# Refining a minibinder against an ASCH domain-containing protein

An arginine on a short, proline-containing helix marked the binding site on this target, an ASCH domain-containing protein from Pseudomonadota. The starting binder, 66 residues long, laid aromatic side chains against it.

Target sequence: MQTLGVVPRLFPDIVSGRKTSTIRWREGPIVTGLLRYVCDGNPNLTAVVRVTRVTTMPLREAARYLGREAVWPDTVMLEGMREHYPEISLDDPVEIIEHLTPDQTAELLSDSNA

Starting binder: PFNLSDAELDRLIQRLLELFQRYHREGNRAMARIVYRLLQLAYEEQYRRAHGGRSGRAWYRAQQFH

The predicted pose of the binder on its target:
């Protein structure tokens, strides 16, 4: 099963279903199907989600694509992404990974075991 | 404001992360919401310590894309 690390401050948002996408650079390939998030520094804190779509675009387009342009201006996006990727620029191709919530994923897995 | 050391604040955050997942799994929305707000305050305090006393509230709410 493919895995991605996530910073601890965002892990509750994955668990609750408030966060259903992640923007990554040079961490692929990630494909549709099951994905395990692992909370950084907390290997026992994981959440399994079903990836439904993976789209590549320049970082400068990600906020508009996700409908978050009002809250994620270029300066915010660049500062936040550079916390993880110090050399990233707005022109760099990022992967937008969209997925179901953990609860939705668990429901699908339960149905498939019928 | 917190009177915890940086290391104590880190340990508190780790305990709160575990509690949040447990309450969510148990369907305890009320306690999960309380723990989530405590996590927000703890992360805002870490930001404030790292940024010369500036509030991390706007940063915390904006930084959810990774």

The binder's first two helices covered target P8, P12 and V15, its second and third met the arginine, R9, and its tail reached target I23 and R24. All structures and changes in binding came from computation, not measurement. Each mutant was made from, and compared with, the best design so far, called the working design.

## 1. H66Y

The binder's last residue, H66, lay against target R24 and H84 and hydrogen-bonded to Y85. Tyrosine left predicted binding about the same and was not kept. It added contact with target V7 and L10 and bonded to R24 instead of Y85, perhaps an even trade.

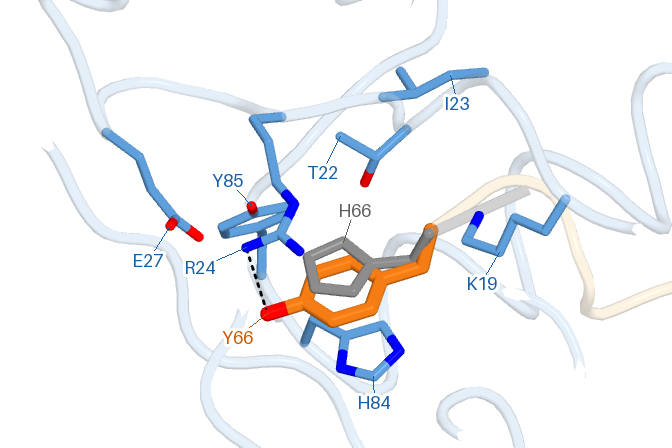
H66Y near target R24, H84 and Y85, with the old side chain gray, the new one orange and target residues blue. Dashes in these pictures mark polar contacts in a single prediction; the discussion ignores those that don't recur across predictions.

## 2. L17N and F20R

In the binder's first helix, L17 touched target P8 and P12, while F20 covered P12, V15 and S16. The mutant was predicted to bind far more weakly. It could not be placed reliably on the target. Polar groups probably suited this largely nonpolar patch poorly, though neither replacement was tested alone.

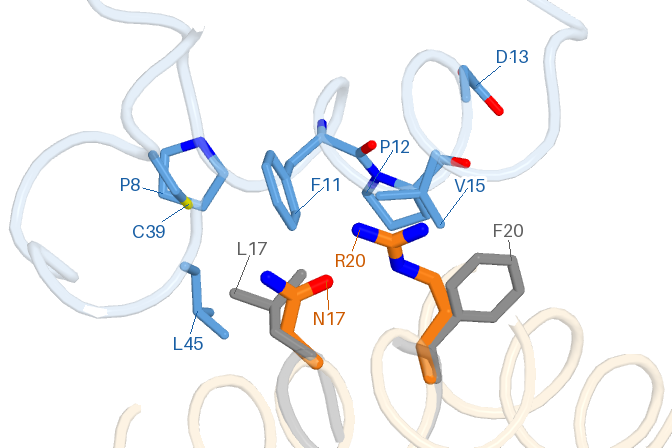
L17N and F20R overlaid on the working design's pose, near target P8, P12 and V15.

## 3. Y43E

Binder Y43, in the second helix, rested on target P8 and R9 and hydrogen-bonded to the R9 backbone. Glutamate was expected to hurt. It kept the R9 contacts but lost P8, suggesting that an opposite charge could not make up for a ring against the proline.

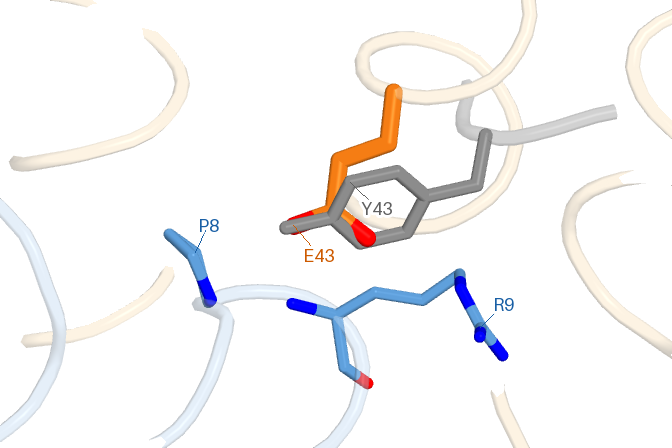
Y43E beside target P8 and R9.

## 4. W59D

Binder W59, in the third helix, leaned on target R9. Aspartate made little difference to predicted binding and was set aside. It found no stable partner, so the tryptophan's contact appeared dispensable.

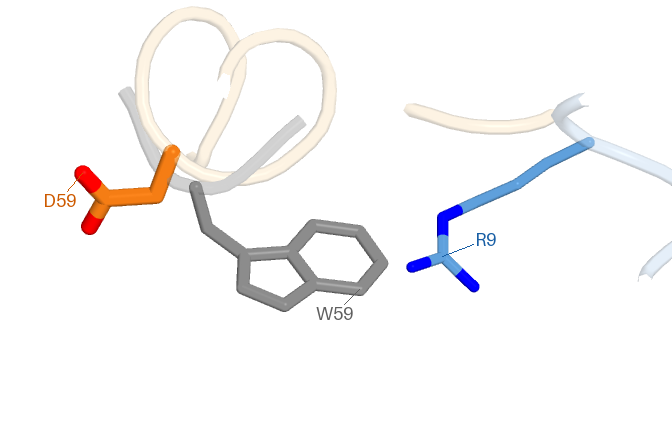
W59D beside target R9.

## 5. Y60N

The neighboring binder residue, Y60, also lay against target R9. With asparagine, the mutant was predicted to bind more tightly and became the working design. N60 still touched R9 and added a hydrogen bond through its own backbone, while binder W59 moved to target E79. The smaller side chain may have let the helix settle differently.

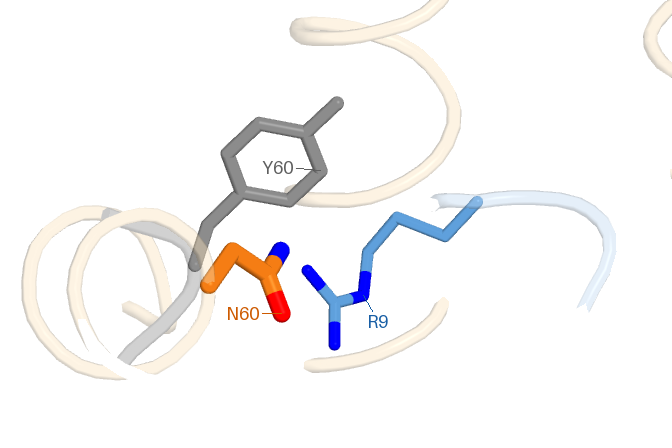
Y60N beside target R9.

## 6. F20H, Y43F and H66Y

Binder F20 covered target P12, V15 and S16; Y43 bonded to the backbone of target P8 and R9; and H66 met target R24, H84 and Y85. Together, the replacements were predicted to strengthen binding, and all were carried forward.

H20 retained target P12 and V15, F43 covered P8 and R9 without hydrogen bonds, and Y66 reached L10 and bonded to R24. Binder L39 also gained contact with target P12. H66Y had been neutral earlier, but no single replacement could be credited.

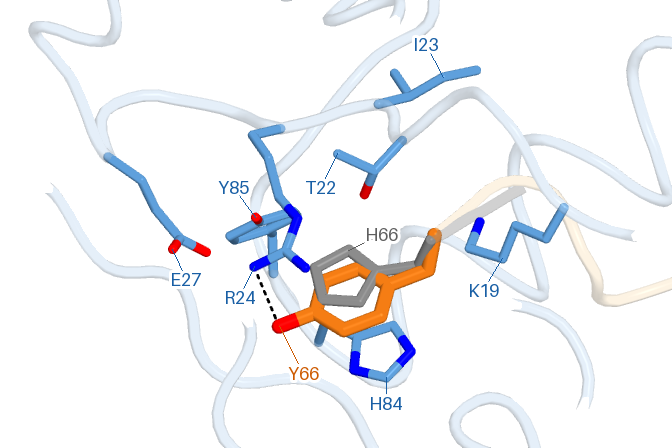
H66Y among target K19, R24, H84 and Y85.

## 7. L17M and F43Y

Binder L17 touched target P8, P12 and L45, and F43 sat on P8 and R9. This pair was predicted to weaken binding. M17 added target F11 and Y43 regained its hydrogen bonds, but binder E18 lost target L45 and Y66 lost its bond to R24. Those losses may have outweighed the gains; which replacement was responsible remained unclear.

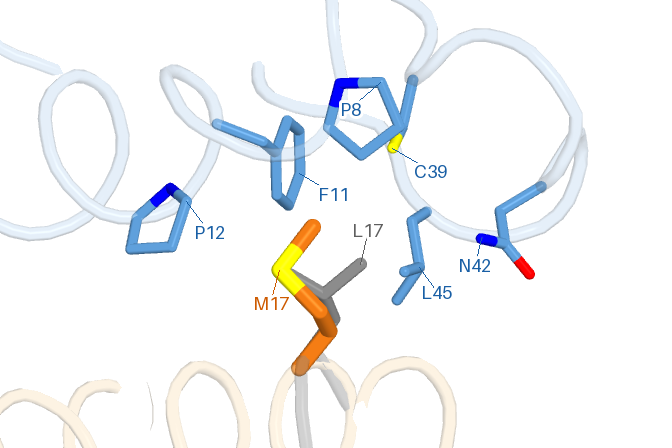
L17M among target P8, F11, P12 and L45.

## 8. N60Y, Q63H and Q64D

Binder N60 and Q63 bonded through their backbones to target R9, while Q64 touched L10 and bonded to K19. Predicted binding was essentially unchanged, so the working design stood. Y60 lost its hydrogen bond and D64 lost target L10, whereas H63 gained V76 and G80, possibly in compensation.

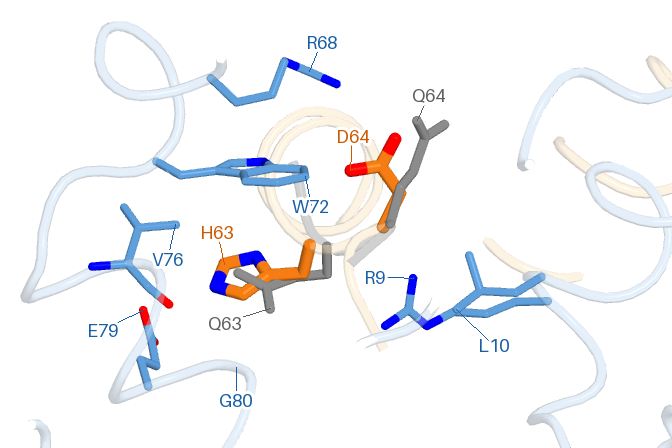
Q63H and Q64D near target R9, L10, V76 and G80.

## 9. Q21Y

Binder Q21 lay against target F11 and V15 and hydrogen-bonded to the T46 backbone. Tyrosine was expected neither to help nor to hurt, and was not adopted. It preserved these contacts and added target L45, so either side chain seemed long enough to serve.

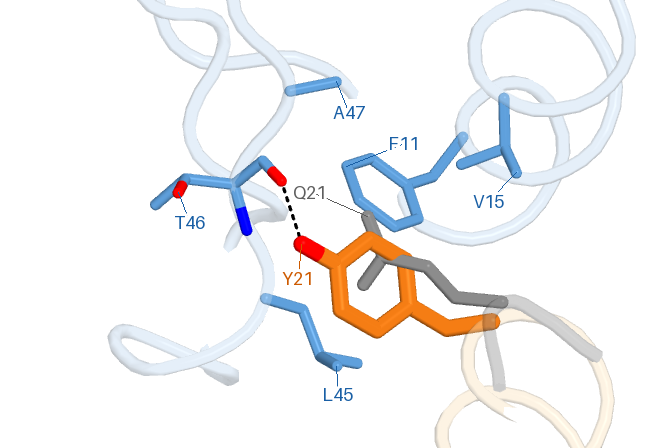
Q21Y near target F11, V15, L45 and T46.

## 10. F43S and N60E

Binder F43 covered target P8 and R9, and N60 also held R9. The mutant was predicted to bind more weakly. S43 only grazed R9, E60 made no lasting contact, and binder A62 and Q63 lost backbone hydrogen bonds. Either replacement could have loosened this region.

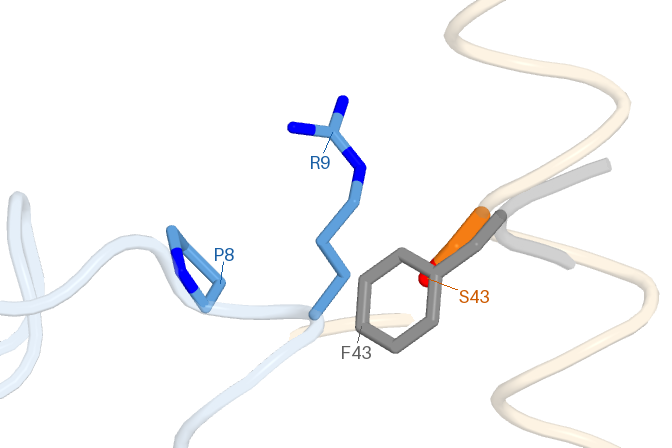
F43S beside target P8 and R9.

## 11. F43V

Here the binder's F43 ring, lying on target P8 and R9, was replaced alone. Valine was predicted to weaken binding greatly. It touched only R9, suggesting that a nonpolar side chain also needed the reach to cover P8. The contacts did not explain why it fared worse than the serine-containing pair.

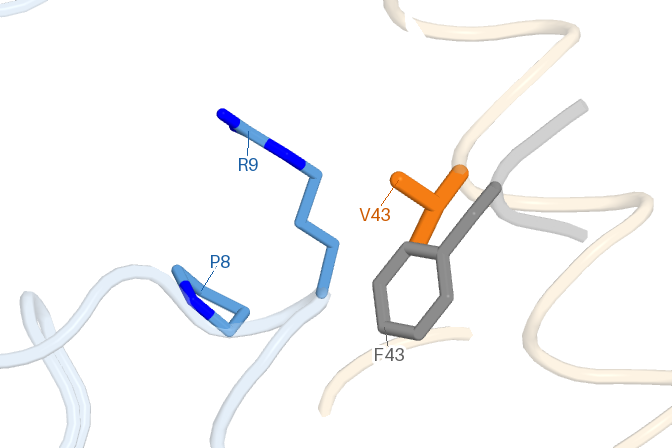
F43V beside target P8 and R9.

## 12. Q14S and H24W

In the first helix, binder Q14 brushed target G41, N42 and L45, while H24 touched S16 and bonded to D103 and the V15 backbone. The pair was expected to help, and both joined the working design. S14 hydrogen-bonded to target N42, W24 preserved the histidine's contacts, and binder R29 gained a salt bridge to target D103. These new polar links may explain the gain, though neither replacement was isolated.

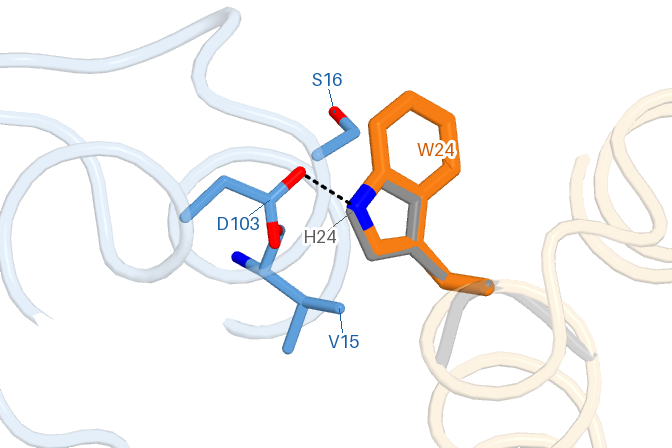
H24W near target V15, S16 and D103.

## 13. H20L and Q21N

Binder H20 touched target P12 and V15, and Q21 spanned F11, V15 and T46. The replacements were expected to hurt. L20 kept only P12, N21 met only L45, and binder L39 lost target P12. Together, the new side chains probably covered too little of the patch.

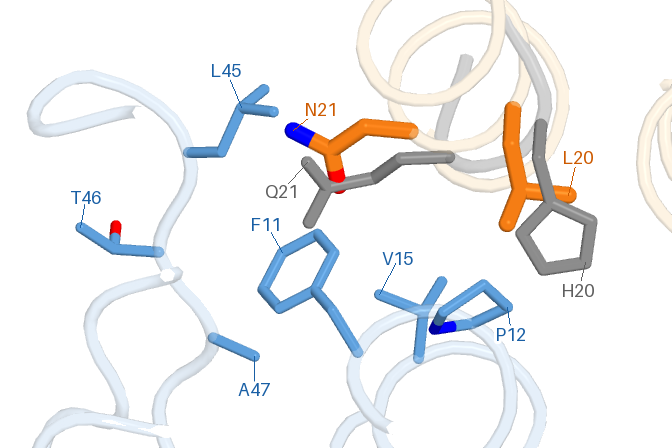
H20L and Q21N near target F11, P12, V15 and T46.

## 14. Q63H

In the binder's tail, Q63 hydrogen-bonded to target R9 and V76. The mutant was predicted to bind about as tightly and was not retained. Histidine added packing against V76 and G80 and kept both bonds, which may explain why it was tolerated.

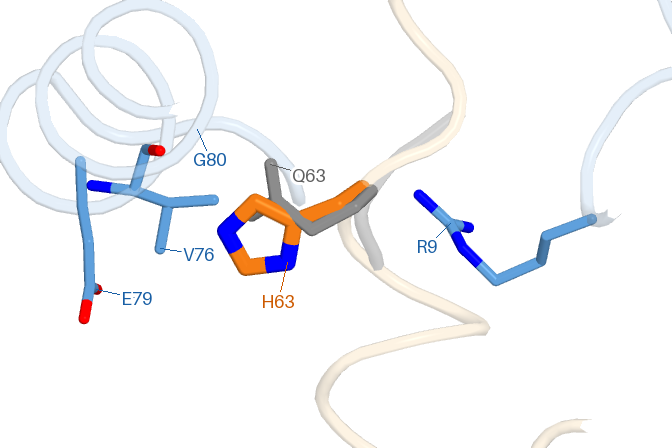
Q63H near target R9, V76 and G80.

## 15. Q64N

Binder Q64 touched target L10 and bonded to D13 and, through its backbone, K19. Shortening it had little predicted effect, and glutamine stayed. N64 kept only the backbone bond, implying that the side-chain contacts contributed little.

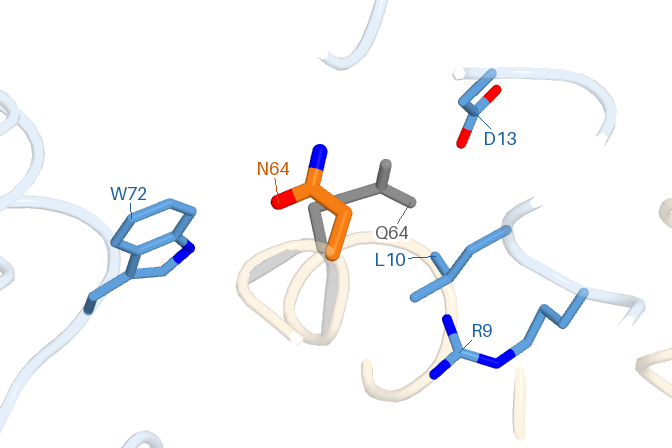
Q64N near target L10 and D13.

## 16. E18R

Binder E18 rested against target L45. The charge reversal left expected binding much as before and was not kept. R18 barely reached L45, consistent with a peripheral position.

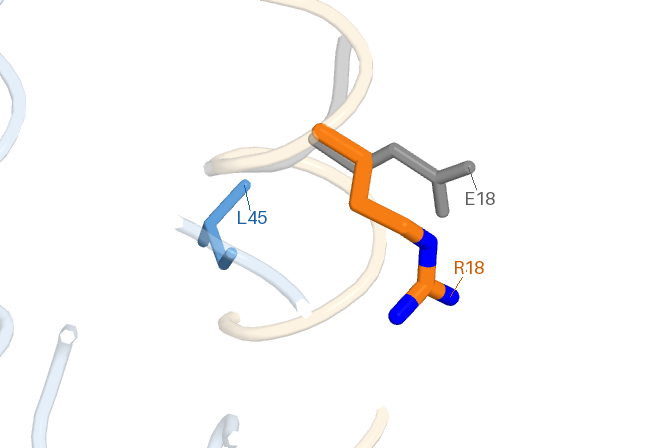
E18R beside target L45.

## The final design and what the target wants

Mutant 12 was the best overall, predicted to bind far more tightly than the start, with a confidently modelled interface. It carried Q14S, F20H, H24W, Y43F, Y60N and H66Y.

Final binder: PFNLSDAELDRLISRLLELHQRYWREGNRAMARIVYRLLQLAFEEQYRRAHGGRSGRAWNRAQQFY

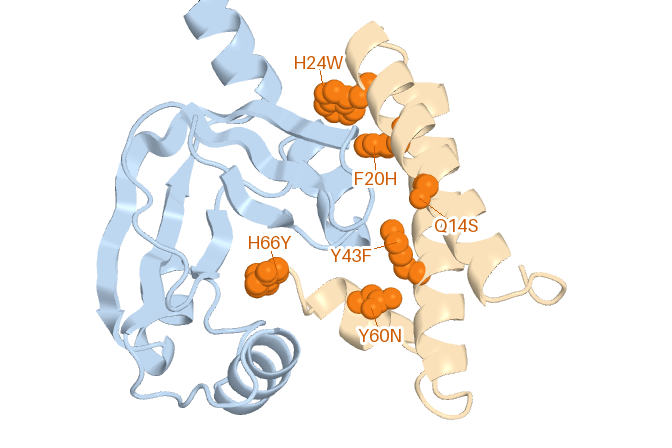
The final complex, with the target pale blue, the binder pale orange and the replaced side chains as orange spheres.

The predictions favored covering the target's P8 to V15 stretch. The clearest preference was for an aromatic ring at binder position 43, against target P8 and R9, with phenylalanine in the best design. Along the binder's first helix they favored leucine at 17, a ring at 20, and a side chain at 21 long enough to reach the target T46 backbone, although that evidence came mostly from combined replacements. Asparagine was preferred to tyrosine at 60, and S14 with W24 was favored as a pair.

In the tail, binder F65 lay among target I23, W72 and M81 but was never varied, so its importance was untested. Binder positions 18, 59, 63, 64 and 66 tolerated the single replacements tried. The predictions argued against small or acidic residues at 43, against combining asparagine at 17 with arginine at 20, and against relying on negative charge to hold the target's arginine.